Student: The target is a DUF218 domain-containing protein from Cyanobacteriota.

Target sequence: MAFVLPLIIWWGYKEVQNQFVQPQAVVVLGGSTRRLEREKFTAEFVRQHPNIPIWITGGSPPRFTQRVFTKAGVDPKRLHLDYEAVDTVTNFTTLVDDLQARGIKSVYLITSDFHMRRACVIGEIILGSRGIYLKPVPVPSEKPPESIEKSIRDGARAILWIATGYTGVDAAKNKR

Starting binder sequence: SEAEEFLYERFKDNEEIRKELKEIYKDYMKFFRDDAKSNGKELSEEEVEEYVEDFMQWVKRKFNL

Modelled complex:
Amino acid sequence: MAFVLPLIIWWGYKEVQNQFVQPQAVVVLGGSTRRLEREKFTAEFVRQHPNIPIWITGGSPPRFTQRVFTKAGVDPKRLHLDYEAVDTVTNFTTLVDDLQARGIKSVYLITSDFHMRRACVIGEIILGSRGIYLKPVPVPSEKPPESIEKSIRDGARAILWIATGYTGVDAAKNKR
Amino acid sequence: SEAEEFLYERFKDNEEIRKELKEIYKDYMKFFRDDAKSNGKELSEEEVEEYVEDFMQWVKRKFNL
């Protein structure tokens, strides 16, 4: 009995801590959409969160994105636009050092609902490896869910990145 | 247009990507034209050139051109 109580207390503390970790930033997984659904959704969402920074990876063209946020009354200085990412894994690996360097421990994760499972699998691996919680905020879509094969493949690539720093996308074979 | 010629030259071997980017370009320019009209204005030649360049640079980054 003596060992069960400390384990229960530790487990309860961990669950409560996770609920009390307030998101300190917004991370939007990009991908071009023809109607800027993701950017428009984000702009409305962050009006209710007026002082946190916004990272958008692989998003729409910069002037387009900035105008969408300006029209919604969101200061574009809050925007961090990153275009280095080429897939879901690199969306997270390009950002994680910046988030960690700023002491960010929790983020809202915005992406389309059909993509959210893969995004959460990969995000939990990559951001979780650096102690960063994510809170999913799916953007409604009419698309069917992504194939589970993509989640498995990208999960393996995320694990490879943890072990080596390699993303598995580079044709030029740069080792870090 | 300049954007359409750019897309044709860079993506002539992949019609599916070229068509998708052309549709994105059309939606992009429509957004700015509609935004200008909502303020009682039309885009100037200089503004159109800036937006076209913004789009082309974005394509170059996205596809490592």
């Amino acid at each position: 009995m003596a060992f069960v109580l400390p384990l229960i207390i530790w487990w309860g503390y961990k669950e409560v801590q996770n609920q009390f970790v307030q998101p300190q930033a917004v991370v939007v997984l990009g991908g071009s959409t023809r109607r800027l659904e993701r950017e428009k959704f984000t702009a409305e969402f962050v009006r209710q969160h007026p002082n946190i920074p916004i990272w958008i990876t692989g998003g729409s063209p910069p002037r387009f994105t900035q105008r969408v946020f300006t029209k919604a009354g969101v200061d574009p200085k809050r925007l961090h636009l990153d275009y280095e990412a080429v897939d879901t894994v690199t969306n997270f690996t390009t950002l994680v050092d910046d988030l960690q360097a700023r002491g960010i421990k929790s983020v809202y994760l915005i992406t389309s609902d059909f993509h959210m499972r893969r995004a959460c699998v990969i995000g939990e691996i990559i951001l979780g490896s650096r102690g960063i919680y994510l809170k999913p905020v799916p953007v409604p879509s009419e698309k069917p869910p992504e194939s589970i094969e993509k989640s498995i493949r990208d999960g393996a690539r995320a694990i490879l990145w943890i072990a080596t720093g390699y993303t598995g996308v580079d044709a030029a074979k740069n080792k870090r | 247009s300049e954007a359409e010629e750019f897309l044709y030259e860079r993506f002539k071997d992949n019609e599916e990507i070229r068509k998708e980017l052309k549709e994105i370009y059309k939606d992009y320019m429509k957004f700015f034209r509609d935004d200008a009209k909502s303020n009682g204005k039309e885009l100037s030649e200089e503004e159109v050139e800036e937006y076209v360049e913004d789009f082309m640079q974005w394509v170059k980054r996205k596809f490592n051109l």

All structures and binding effects here are predicted by computation, not measured in a laboratory.

What happens when the binder gets Tyr51His and Arg61Asn?

Tutor: The pair is expected to hurt. Tyr51 packs against the target's Arg63, which histidine only grazes, and Asn61 gives up the arginine's contact with target Tyr83. The binder also shifts position. Either shorter side chain could be responsible.

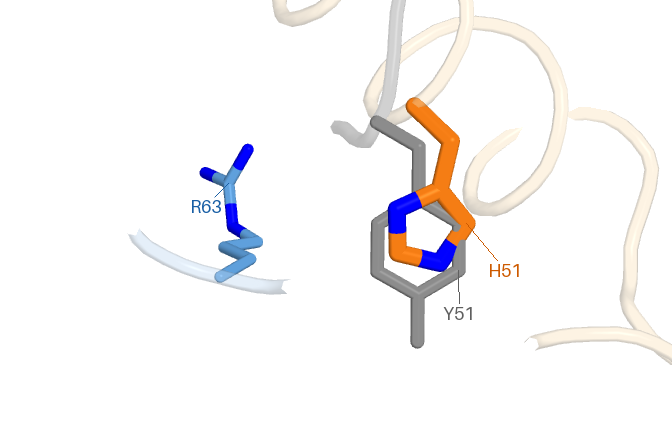
Tyr51His beside Arg63, with the old side chain gray, the new one orange and target residues blue. Only one of the repeated predictions is pictured each time, with dashes for its possible hydrogen bonds; some don't hold up in repeat predictions, and the text doesn't count them.

Student: What about Phe31Ala with Glu50Ser?

Tutor: The predicted effect is about neutral. Phe31 lies against the target's Phe64, Arg67, Val68 and Lys71, while alanine keeps only Arg67. Ser50 hydrogen-bonds to target Arg63, which Glu50 hardly reaches. Either the ring contributes little or the serine compensates.

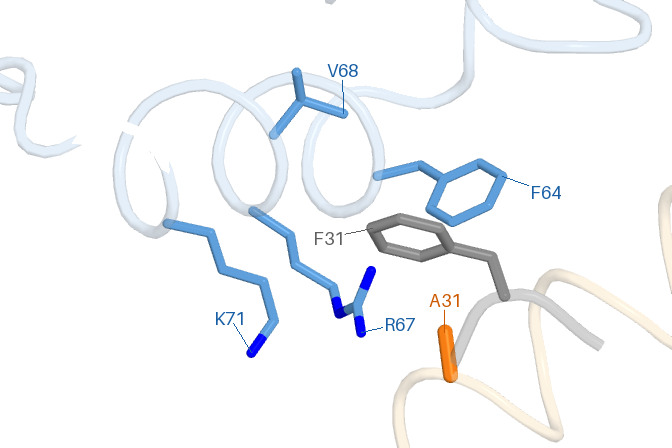
Phe31Ala with target Phe64, Arg67, Val68 and Lys71.

Student: And Tyr28Trp?

Tutor: It is predicted to destabilize the complex. The binder's Tyr28 rests on target Pro61 and Phe64, and with tryptophan no reliable binding arrangement emerges. The larger ring may not fit there.

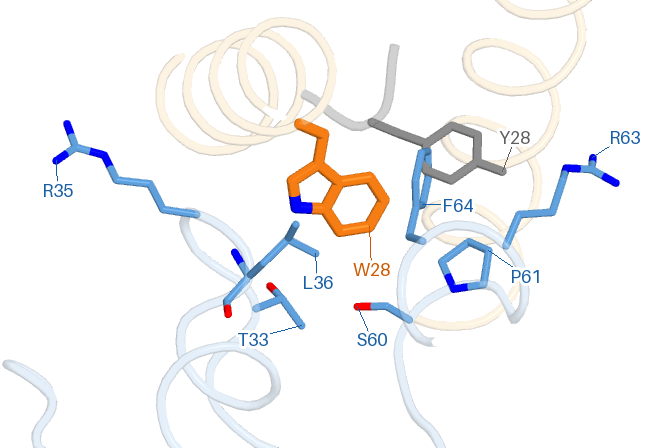
Tyr28Trp among target residues including Pro61 and Phe64.

Student: How does Asp35Trp fare?

Tutor: The predicted effect is strongly negative. The binder's Asp35 forms salt bridges with Arg67 and Lys71 on a target helix. Tryptophan cannot pair with those positive charges, which may be why the mutant's placement becomes uncertain.

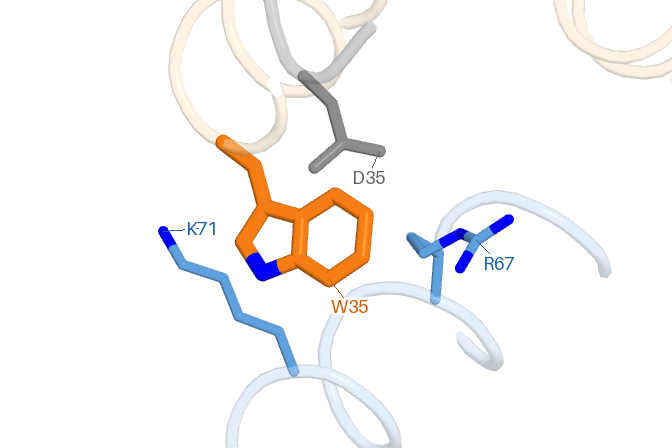
Asp35Trp beside target Arg67 and Lys71.

Student: Suppose we combine Glu50Asp and Arg61Tyr.

Tutor: That is expected to hurt badly. In the parent, Glu50 brushes target Arg63 and Arg61 leans on target Tyr83. The mutant has no dependable docked position, so its contacts cannot tell us which mutation matters.

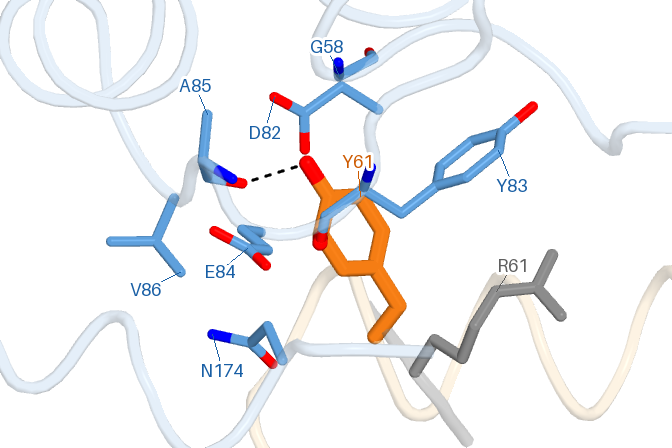
Arg61Tyr near target residues including Tyr83, Glu84 and Ala85.

Student: What does Phe31Asp do?

Tutor: It is predicted to stabilize the complex greatly, and this mutant becomes the parent. The ring's packing gives way to a salt bridge with target Lys40. Elsewhere, binder Met29 now packs on target Phe64, and binder Tyr51 on target Arg67. With lysine and arginine nearby, an acid plausibly suits this spot better than a hydrophobic ring.

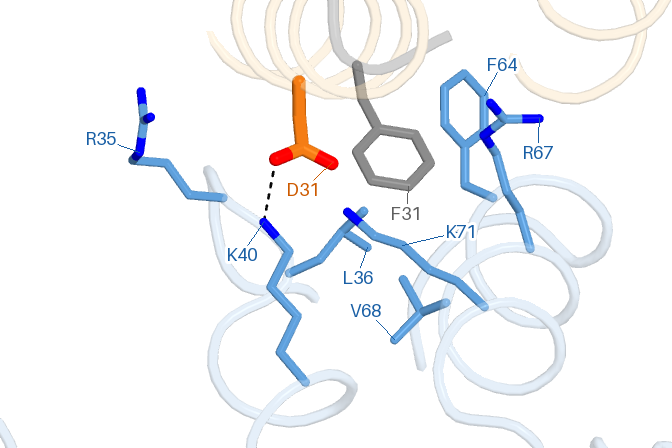
Phe31Asp among target residues including Lys40, Phe64 and Arg67.

Student: On that parent, what about Arg61Tyr alone?

Tutor: It is expected to hurt a great deal. Tyrosine still packs on target Tyr83 and adds a hydrogen bond to the backbone of target Ala85. However, binder Tyr28 and Trp58 lose their hydrogen bonds to target Ser60 and Gly59, respectively, and Tyr51 leaves target Arg67. The local gain seems to come at the expense of the wider interface.

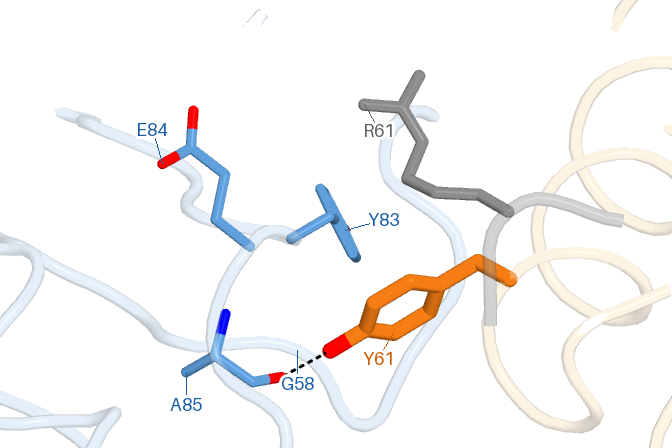
Arg61Tyr with target Gly58, Tyr83, Glu84 and Ala85.

Student: And Ala36Ile together with Asp54Trp?

Tutor: A large destabilization is predicted, with no trustworthy placement for the binder. Its Ala36 only skims target Arg67, but Asp54 nestles against target Pro61, Pro62 and Arg63 and hydrogen-bonds to the backbone of Arg63 and Phe64. Tryptophan would probably disrupt that close polar fit, though isoleucine may share the blame.

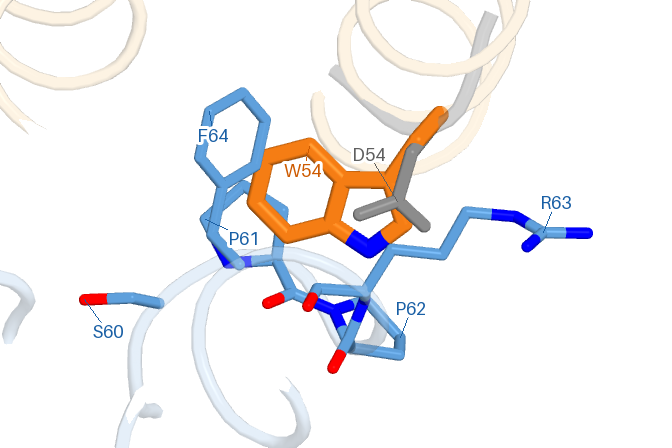
Asp54Trp laid onto the parent's pose, beside target Ser60 through Phe64.

Student: What comes of Phe55His?

Tutor: The predicted effect is very negative, and the binding arrangement becomes uncertain. The binder's Phe55 makes only glancing contact with target Pro61 and Phe64, so the contacts don't explain it. Perhaps the ring supports the binder's own hydrophobic core.

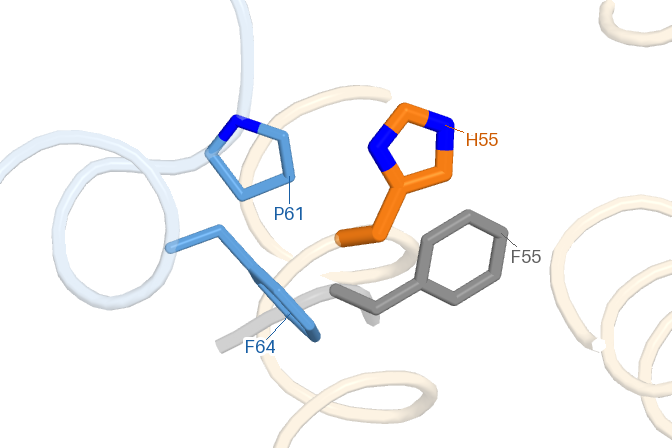
Phe55His laid onto the parent's pose, near target Pro61 and Phe64.

Student: How about Arg61Asn by itself?

Tutor: It is expected to hurt. Asparagine makes no lasting contact with the target, so the packing on Tyr83 goes, although binder Tyr28 gains a hydrogen bond to the backbone of target Thr33. Taken with the tyrosine result, this suggests that arginine's combination of reach, flexibility and charge suits the position.

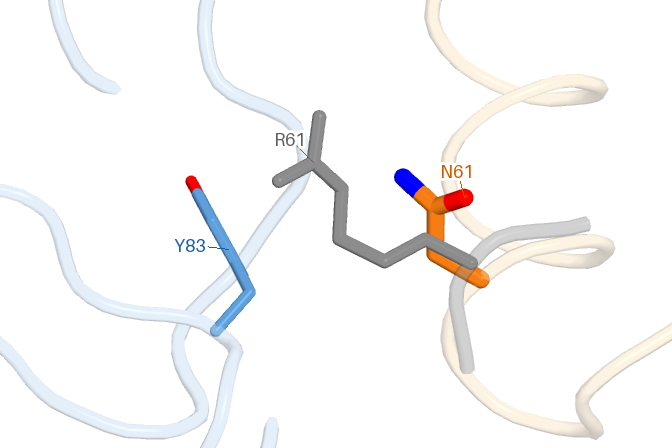
Arg61Asn beside target Tyr83.

Student: What if Tyr28Glu comes with Glu47Asp?

Tutor: Together they are predicted to destabilize the complex severely, leaving no credible bound position. In the parent, Tyr28 packs on the target's Leu36, Pro61 and Phe64 and hydrogen-bonds to Ser32 and Ser60, while Glu47 forms a salt bridge with target Arg67. Glutamate at 28 would put a charge against nonpolar groups, and aspartate at 47 has less reach. Their effects cannot be separated here.

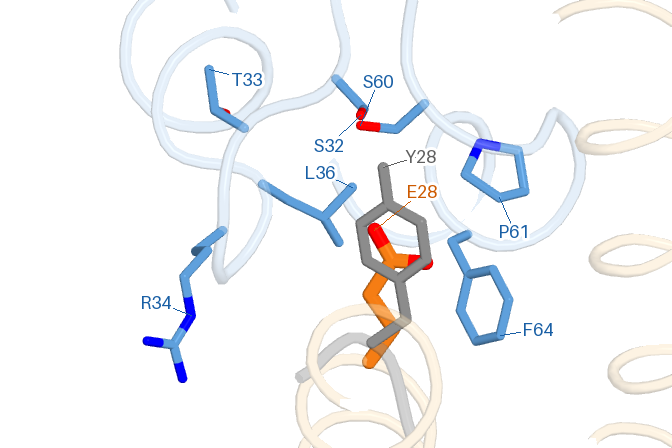
Tyr28Glu among target residues including Leu36, Ser60, Pro61 and Phe64.

Student: And Lys30Gln with Trp58Ile?

Tutor: The predicted effect is sharply negative, and where this mutant sits is unclear. Glutamine removes the binder's positive charge near target Arg35, which ought to be harmless. Trp58, though, covers the target's Ser60, Pro61 and Tyr83 and hydrogen-bonds to the Gly59 backbone. Isoleucine has neither the broad ring nor its hydrogen-bond donor, making it the likelier, though unproven, cause.

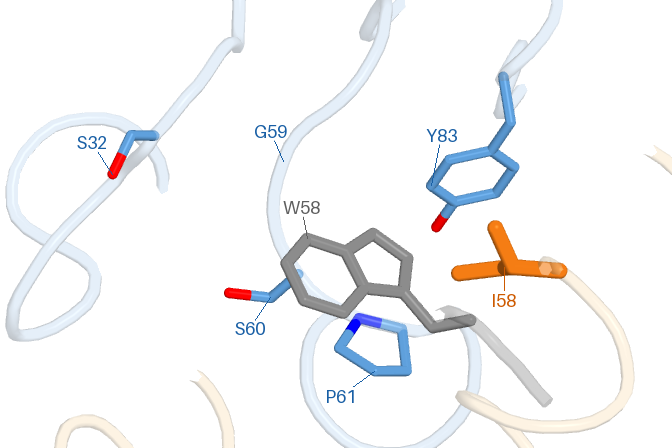
Trp58Ile with target Ser32, Gly59, Ser60, Pro61 and Tyr83.

Student: What do Ile24Gln and Glu47Leu do?

Tutor: They are expected to help, and both carry into the new parent. Ile24 had only a faint contact with target Arg34, and Glu47 had the salt bridge to target Arg67. Neither replacement touches the target consistently, while binder Asp31 gains packing on target Leu36. The contacts don't readily explain the gain, and neither mutation can be credited alone.

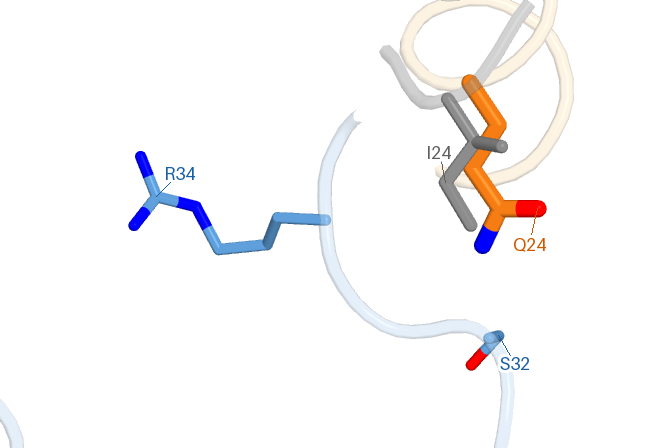
Ile24Gln near target Ser32 and Arg34.

Student: How does Asp31Ala fare alongside Arg61Tyr?

Tutor: The combination is predicted to destabilize the complex. In this parent, Asp31 packs on the target's Leu36 and forms salt bridges with Lys40 and Arg67, whereas alanine just brushes Leu36. Tyr61 has no stable hold on the target, so the Tyr83 contact goes too. Since Arg61Tyr was unfavorable alone on the previous parent, the cost of losing the acid is uncertain.

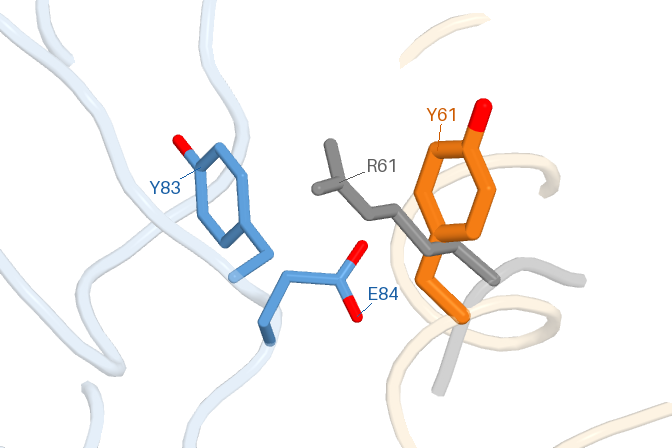
Arg61Tyr beside target Tyr83 and Glu84.

Student: What about Gln24Met?

Tutor: It is expected to make little difference, so glutamine stays. Methionine packs on target Arg34, where glutamine has no regular contact, but binder Asp31 loses its contacts with target Leu36 and Arg67. The gain and losses may cancel.

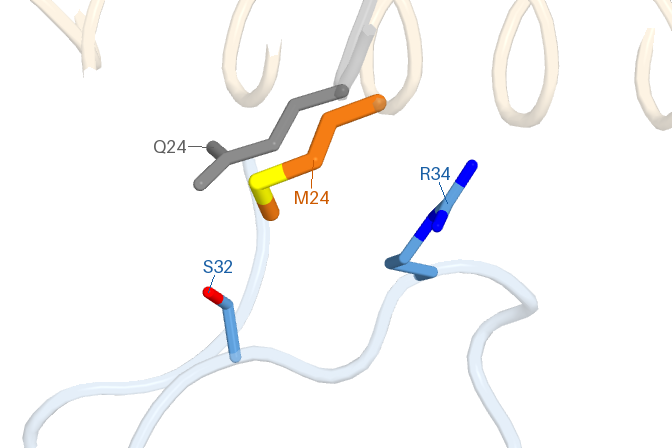
Gln24Met near target Ser32 and Arg34.

Student: And Asp27Lys?

Tutor: The predicted effect is heavily negative, with no convincing bound arrangement. The parent's Asp27 packs against target Arg35 and forms a salt bridge with it. Lysine reverses the charge, probably turning attraction into repulsion.

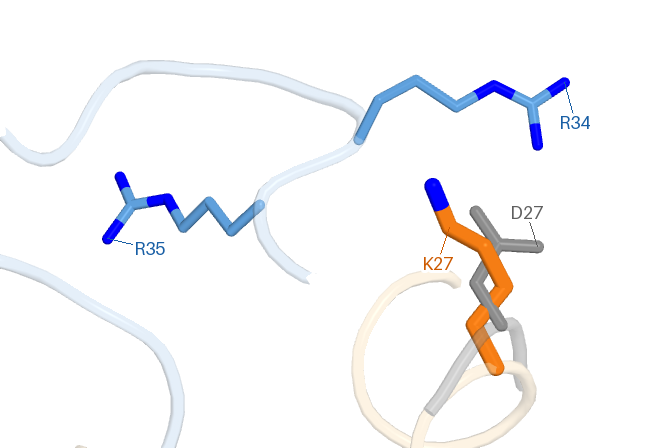
Asp27Lys beside target Arg34 and Arg35.

Student: Which design comes out best overall?

Tutor: The one carrying Ile24Gln, Phe31Asp and Glu47Leu, which is predicted to bind far better than the start, with a confidently modelled interface.

Final binder sequence: SEAEEFLYERFKDNEEIRKELKEQYKDYMKDFRDDAKSNGKELSEELVEEYVEDFMQWVKRKFNL

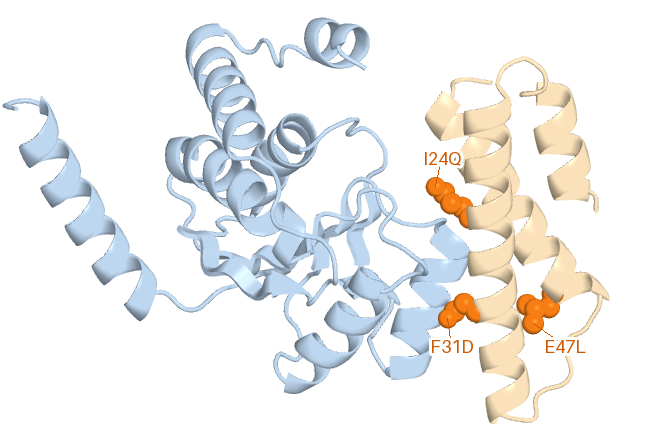
The final complex, with the target pale blue, the binder pale orange and side chains that differ from the start as orange spheres.

Student: So what does this target want from a binder?

Tutor: The predictions favor acids facing its positive residues. On the binder's second helix, Asp27 meets target Arg35, Asp31 meets Lys40 and Arg67, and Asp35 meets Arg67 and Lys71. Not every salt bridge is needed, since the design improves with the one from Glu47 gone.

They also favor well-fitted rings around the target's stretch from Gly59 to Phe64. Binder Tyr28 and Trp58 combine packing with hydrogen bonding, while Phe32 and Tyr51 add packing. On the third helix, small, polar Asp54 reaches the target's backbone and long Arg61 lies against target Tyr83, though the evidence for 51, 54 and 58 comes from paired mutations, and 32 is untested. Position 24 accepts glutamine or methionine.

The predictions argue against a positive charge at binder position 27, tryptophan at 28 or 35, a return to phenylalanine at 31, histidine at 55, and asparagine or tyrosine at 61.